User: The target is a DUF2442 domain-containing protein from Cytophagales: MHAIIDIIHIEPFKLTLKFESGEIRNVDLQKKLIEWGENPKSKFADLKEPKNFLKVKIDPEFQSLVWDNGIDLCPDFLFELGI
The starting nanobody is: EVQLLESGGGLVQAGDSLRLSCAASGRTSFISFMGWFRQAPGKEREFVAAIRWSSGKTYYADSVKGRFTISRDNAKNTVYLQMNSLKPEDTAIYYCAADFGMSRSRIFQEDFYQYWGQGTQVTVSS

Co-folded model of the target and the binder:
């Protein structure tokens, strides 16, 4: 599992993440948020608002990303999506 | 992306058993939870059961505890719902769902699941 240890940079809808391996990856979530947020009742639709997307932190229990609305994402998914 | 395909629905009598299957395909390695939801006519879709893929830990709605069992077959990327002692109030369309998140605190709410199947009808006659 690729644990996330730092969020180096964040902007809508991109993150620069540092993983415990020392690897740094740039993750663009825009296309995924469009896909998952097609249903306006989906919690992913909320994250398409820049102010909501920016409220992200590392969940110390899972070493994943978690947003204020309760969405979290698997770190291995974020690692593979990143470049 | 993940595609989910439910099967196994049908018409049964009260007291009967039925087994639903949900086969996952595509980028399935990131699935953290697989769940079942159901929607009766005129009602909101409601949580039925979920399983954490990595550990096999299971979670159930109170209305189905002791009657329904969720299980998995990792080799087939398939989750099952064994439904025993079926009642007319179990009549619904049953949907399979997949969640890429890590926390179990959100598994009861449909709005956190990213991928859904088309649903399979279960009808329980009295």
Where do they meet?

Advisor: The structures and binding changes here are a model's predictions, not observations. Numbering is sequential along each chain, with no antibody scheme. The binder's CDR3 lies along target residues Gly70 to Pro75 and reaches Glu35, Trp36, Lys43, Phe44 and Phe62. From CDR1, Phe30 rests on the target's Asp76, Phe77 and Glu80. Each step is compared with the reference, the best design so far.

User: Do Met102→Trp and Phe112→Val, both in CDR3, make this a better binder?

Advisor: No, a worse one is predicted. Met102 sits against the target's Phe62, Cys74 and Pro75, and Phe112 against its Lys43, Gly70 and Ile71. The variant has no reliable placement; enlarging one hydrophobic side chain while shrinking the other may spoil the fit.

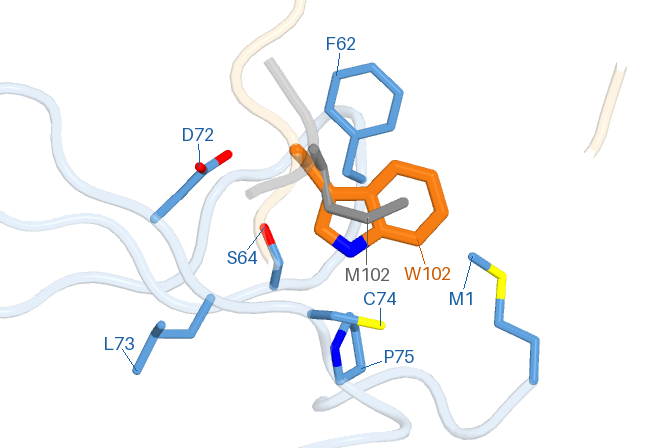
Met102→Trp near target Phe62, Cys74 and Pro75, with old side chains gray, new ones orange and target residues blue. These views use one predicted model apiece and draw its polar contacts as dashes; some don't hold up in repeat predictions, and the text doesn't count them.

User: How does Ser103→Tyr with Asp111→Ser and Phe112→His stack up against the reference?

Advisor: Far behind in predicted binding. In the reference, the backbones of Ser103 and Asp111 hydrogen-bond to the target's Asp72 and Lys43, respectively. The new pose is uncertain, and no single substitution can be blamed.

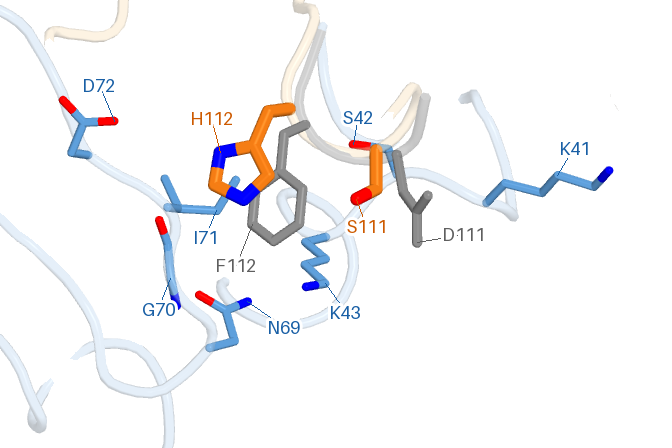
Phe112→His and Asp111→Ser near target Lys43, Gly70 and Ile71.

User: Does Gln109→Asn push affinity up or down?

Advisor: Up, in the model, so it becomes the reference. Neither amide at this CDR3 position holds a steady target contact. Binder Glu1 is no longer near the like-charged target Glu35, and Asp111 stops packing against target Ser42 and Lys43, but these shifts don't clearly explain the gain.

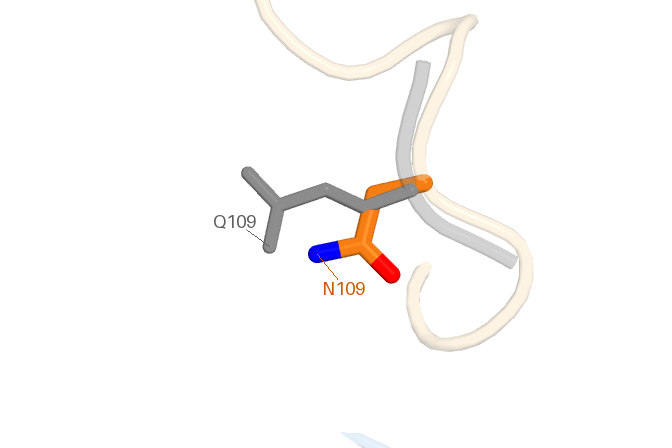
Gln109→Asn, with no target residue near enough to draw.

User: Is Phe100→Leu with Gly101→Arg an improvement?

Advisor: No, a large predicted regression. Phe100, in CDR3, packs against target Phe77 and shares a backbone hydrogen bond with target Cys74; leucine only grazes Cys74. Arg101 presses on the target's Ile71 and Asp72, where glycine hardly reached, while binder Arg106 loses a salt bridge to Asp72 and Tyr115 a hydrogen bond to target Glu35.

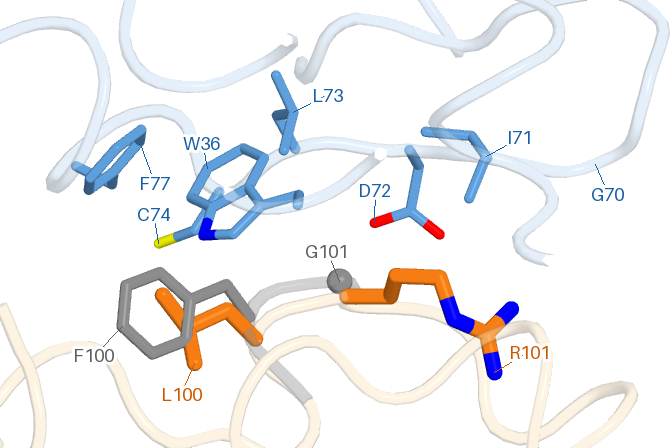
Phe100→Leu and Gly101→Arg near target Asp72, Cys74 and Phe77.

User: Would Phe100→Gly with Met102→Arg bind any differently?

Advisor: Yes, far more weakly, the model predicts, and it cannot place the variant with confidence. The pair removes two hydrophobic side chains from around the target's Cys74, Pro75 and Phe77, a plausible cause.

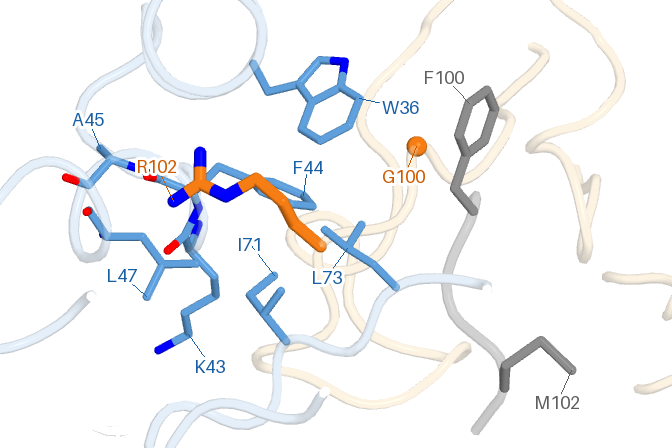
Met102→Arg and Phe100→Gly overlaid on the earlier pose, with target Trp36, Phe44 and Leu73.

User: Do Phe30→Lys, Asp111→Ser and Tyr115→Asp make a better binder?

Advisor: No, a far worse one by prediction, with no dependable pose. Lysine might seem suited to the target's Asp76 and Glu80, but it removes the ring against Phe77. Aspartate replaces a CDR3 tyrosine hydrogen-bonded to target Glu35 and Trp36, and could repel Glu35.

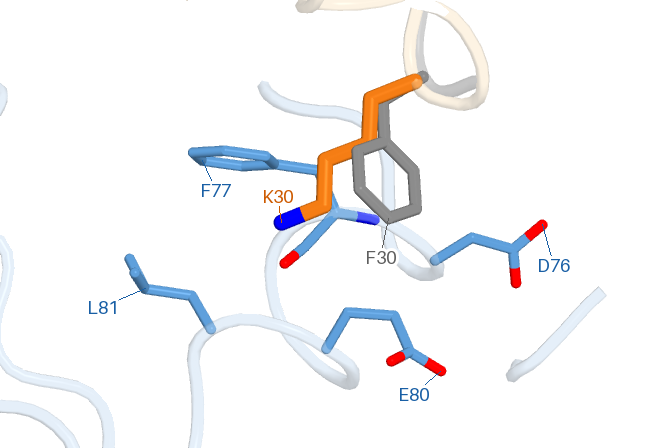
Phe30→Lys overlaid on the earlier pose, beside target Asp76, Phe77 and Glu80.

User: How does Phe100→Leu with Gly101→Asn compare?

Advisor: It is predicted to fall behind. Leu100 keeps no steady contact, and Asn101, like glycine, just brushes target Asp72. Binder Met102 trades packing on target Pro75 for Asp72, and Arg106 again loses its salt bridge. Leucine seems a poor stand-in for the ring, though it never changes alone.

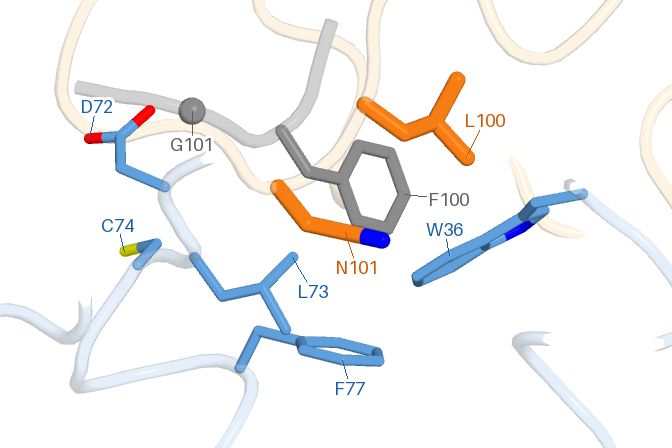
Phe100→Leu and Gly101→Asn near target Asp72, Cys74 and Phe77.

User: Do Tyr113→Trp and Gln114→Asn move affinity up or down?

Advisor: Up, as computed, and both join the reference. Trp113 lightly touches target Phe44, where tyrosine had no steady contact, and the shorter Asn114 still packs on the target's Trp36 and Phe44. Binder framework Glu44 gains a salt bridge to target Lys41, though Glu1 returns near Glu35. A snugger fit to the aromatic patch may help.

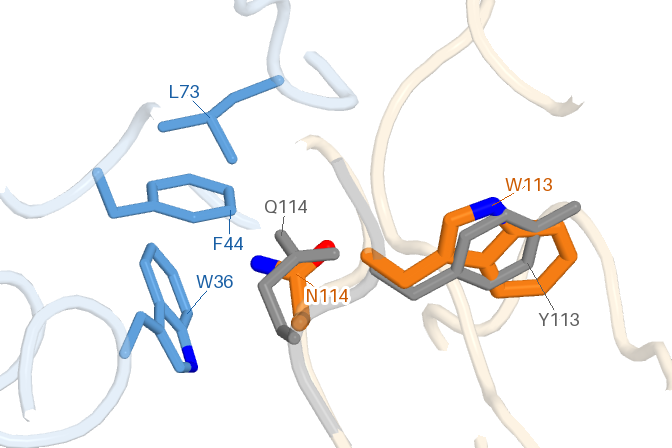
Gln114→Asn and Tyr113→Trp beside target Trp36 and Phe44.

User: Does Gly101→Ser with Ser103→Arg represent an improvement?

Advisor: No, a predicted regression. Ser101 hydrogen-bonds to target Asp72, and Arg103 forms salt bridges with the target's Asp59 and Glu61 and packs on Phe62. However, the backbone bonds from binder 103 to Asp72 and from Phe100 to Cys74 disappear, which may outweigh those gains.

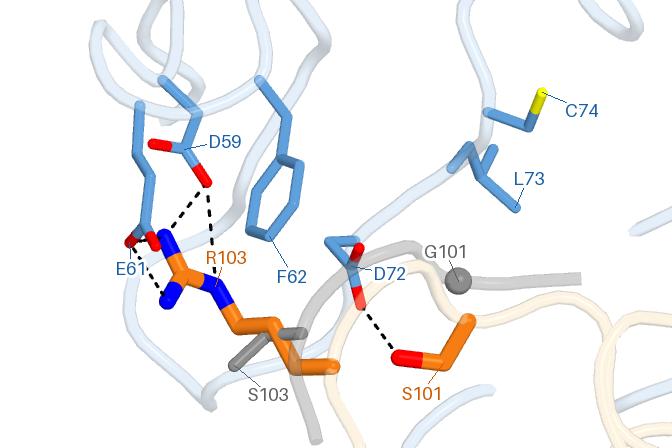
Ser103→Arg and Gly101→Ser near target Asp59, Glu61 and Asp72.

User: Would Gly101→Ser with Met102→Arg change binding?

Advisor: Yes, it is expected to be much weaker. Ser101 packs on target Asp72 but gives up glycine's light touch on Leu73 and Cys74. Arg102 keeps methionine's contacts with Phe62, Pro75 and Asp72, but loses Cys74.

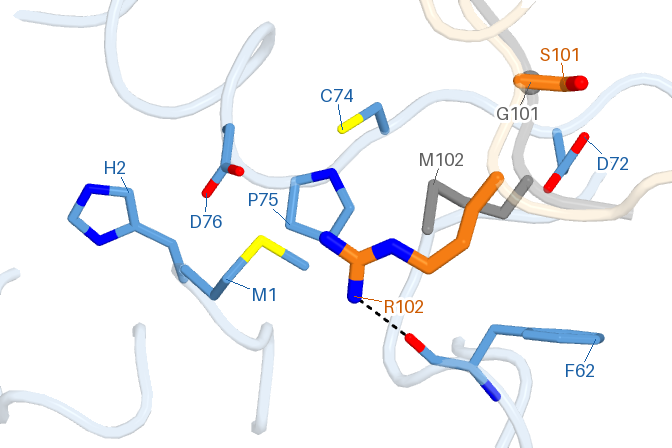
Met102→Arg and Gly101→Ser near target Phe62, Asp72 and Cys74.

User: Does Met102→Arg alone make a better binder?

Advisor: No, the model makes it worse. Packing on target Cys74 goes again, as does binder Glu44's salt bridge. This largely nonpolar patch probably prefers an uncharged side chain. The drop is smaller than in the previous step, suggesting Ser101 adds its own cost.

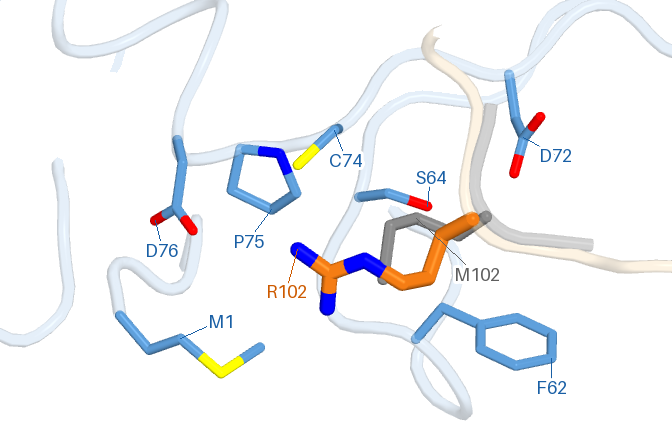
Met102→Arg among target Phe62, Cys74 and Pro75.

User: How does Gly101→Ser with Asp111→Gly stack up?

Advisor: Far behind, as modelled. Gly111 preserves the backbone bond to target Lys43, and binder Glu110 gains contact with Lys41. But Ser101 only skims target Asp72, and Phe100's bond to Cys74 is lost. Glycine at 101 may permit a backbone shape that larger residues disturb.

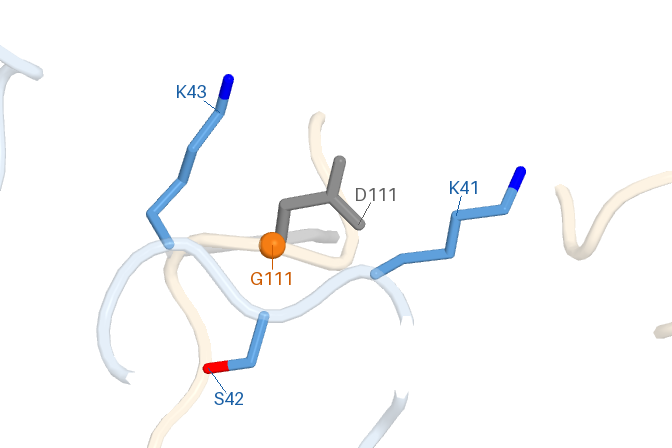
Asp111→Gly beside target Lys41, Ser42 and Lys43.

User: Do Arg106→Asn, Trp113→Ser and Asn114→Leu send affinity up or down?

Advisor: Sharply down, by prediction. In the reference, Arg106 bonds to the target's Gly70 backbone and Asp72, while Trp113 and Asn114 meet its aromatic patch. The variant settles into no trustworthy pose, so the separate effects are unknown.

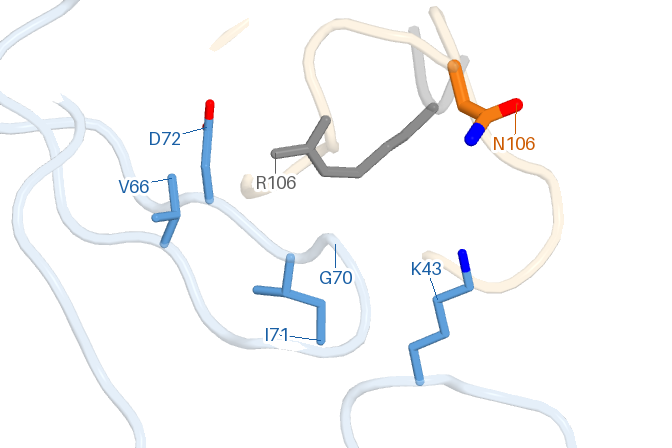
Arg106→Asn near target Gly70, Ile71 and Asp72.

User: Is Met102→Arg with Asp111→Gly an improvement?

Advisor: No, a large computed regression. Gly111 keeps its bond to target Lys43, but Arg102 loses target Cys74, and so does Phe100's backbone. This is worse than Arg102 alone, so Gly111 appears costly in this combination.

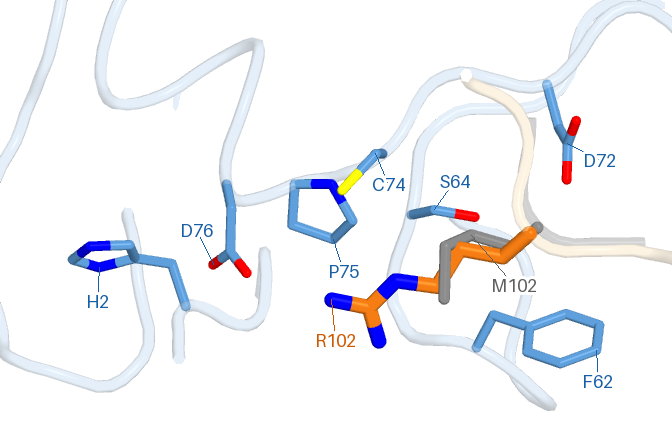
Met102→Arg near target Phe62, Cys74 and Asp76.

User: Would Met102→Arg with Ser103→Arg bind differently from the reference?

Advisor: Yes, more weakly in the prediction. Here Arg102 retains methionine's contacts and adds a hydrogen bond to the target's Phe62 backbone and a salt bridge to Asp76. Arg103 pairs with target Asp59 and packs on Phe62, Val66 and Asp72. The contacts don't explain the decline, though partly burying a charge at 102 could.

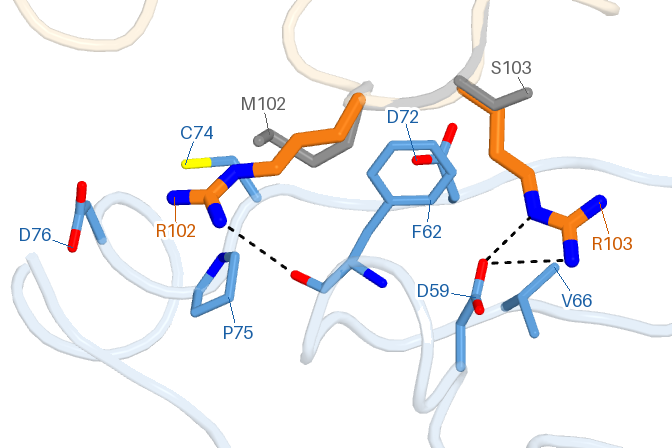
Met102→Arg and Ser103→Arg near target Asp59, Phe62 and Asp76.

User: Do Ser103→Arg and Arg106→Val make a better binder?

Advisor: Yes, the model says so, and this is the new reference. Arg103 keeps serine's backbone bond to target Asp72 and lays its long side chain across Phe62, Val66 and Asp72. Val106 gives up arginine's hydrogen bond and salt bridge, only grazing target Gly70. The added packing may more than compensate, but neither substitution is isolated.

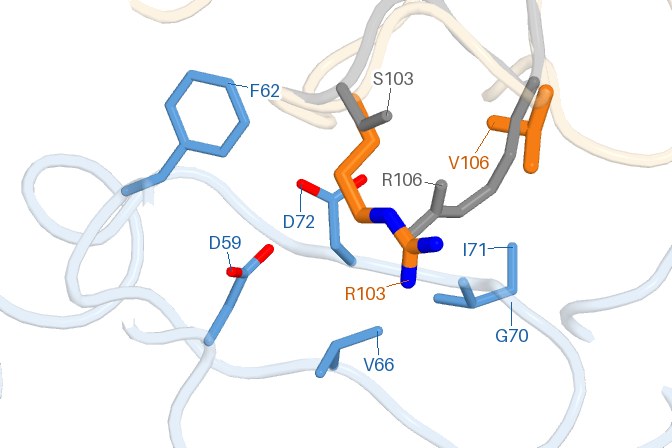
Ser103→Arg and Arg106→Val near target Phe62, Val66, Gly70 and Asp72.

User: How does Ser29→Gln with Gly101→Ser and Met102→Arg compare?

Advisor: Far behind on predicted binding. Gln29, in CDR1, gains a hydrogen bond to target Glu80, Ser101 one to Asp72, and Arg102 a salt bridge to Asp76. Yet the backbone bonds from Phe100 to target Cys74 and Arg103 to Asp72 both break. New polar contacts seem a poor exchange for them.

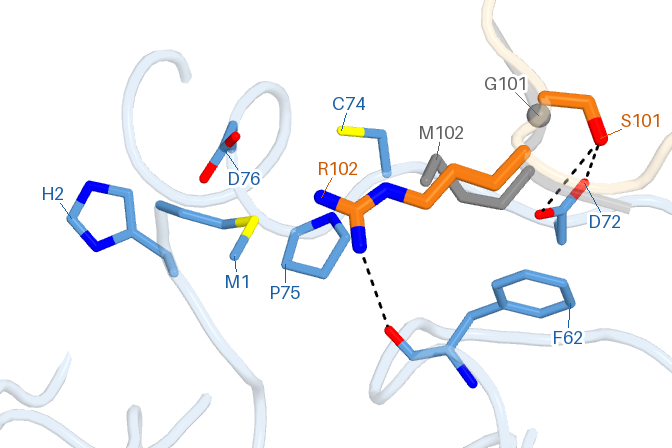
Met102→Arg and Gly101→Ser near target Asp72, Cys74 and Asp76.

User: Do Ser29→Gln, Phe108→Tyr and Asp111→Gly push affinity up or down?

Advisor: Up, the model predicts, and all are kept. Gln29 just reaches target Glu80, which serine did not, and CDR3 position 108 has no steady contact either way. Gly111 loses aspartate's packing on target Lys41 but holds the backbone bond to Lys43. These small changes leave the gain unexplained.

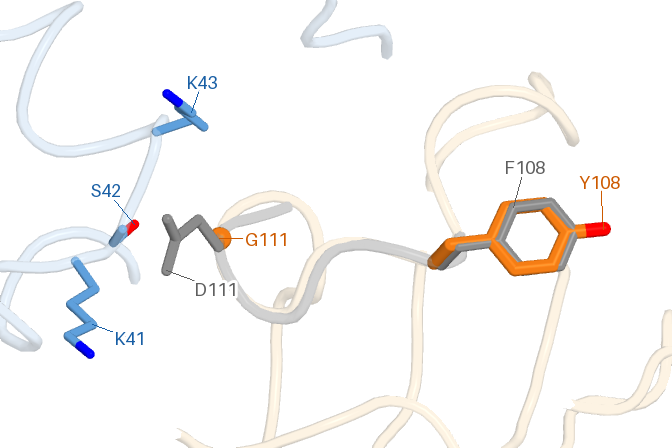
Asp111→Gly and Phe108→Tyr, with target Lys41, Ser42 and Lys43.

User: Which design is best overall?

Advisor: That one, predicted to bind far better than the start and with a confidently modelled interface. It carries Ser29→Gln, Ser103→Arg, Arg106→Val, Phe108→Tyr, Gln109→Asn, Asp111→Gly, Tyr113→Trp and Gln114→Asn.
Its sequence is: EVQLLESGGGLVQAGDSLRLSCAASGRTQFISFMGWFRQAPGKEREFVAAIRWSSGKTYYADSVKGRFTISRDNAKNTVYLQMNSLKPEDTAIYYCAADFGMRRSVIYNEGFWNYWGQGTQVTVSS

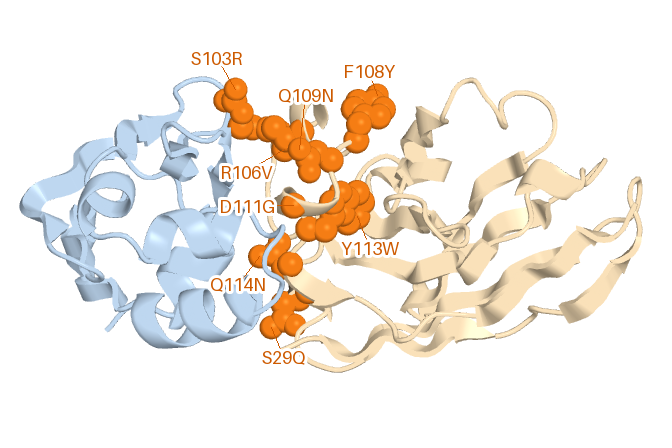
The final complex, target pale blue and binder pale orange, with side chains that differ from the start as orange spheres.

User: What does this target want from a binder?

Advisor: The predictions favor a CDR3 whose backbone bonds to the target, from binder 100 to Cys74, 102 and 103 to Asp72, and 111 to Lys43. At 111, either aspartate or glycine can supply that bond.

They favor keeping aromatic side chains: Phe30 and Phe100 against target Phe77, Phe112 against Gly70 and Ile71, and Tyr115 against Glu35 and Trp36, with Trp113 and Asn114 by the Trp36 and Phe44 patch. The evidence for these comes from combined substitutions. Position 101 does best as glycine, and 102 as flexible, uncharged methionine. Arginine suits 103 when paired with Val106, and in the final design it reaches target Asp59, while binder Arg27 and Glu44 form salt bridges with target Glu80 and Lys41.

They disfavor a side chain at 101, arginine at 102, stripping out the aromatic contacts, and gaining salt bridges at the expense of backbone hydrogen bonds.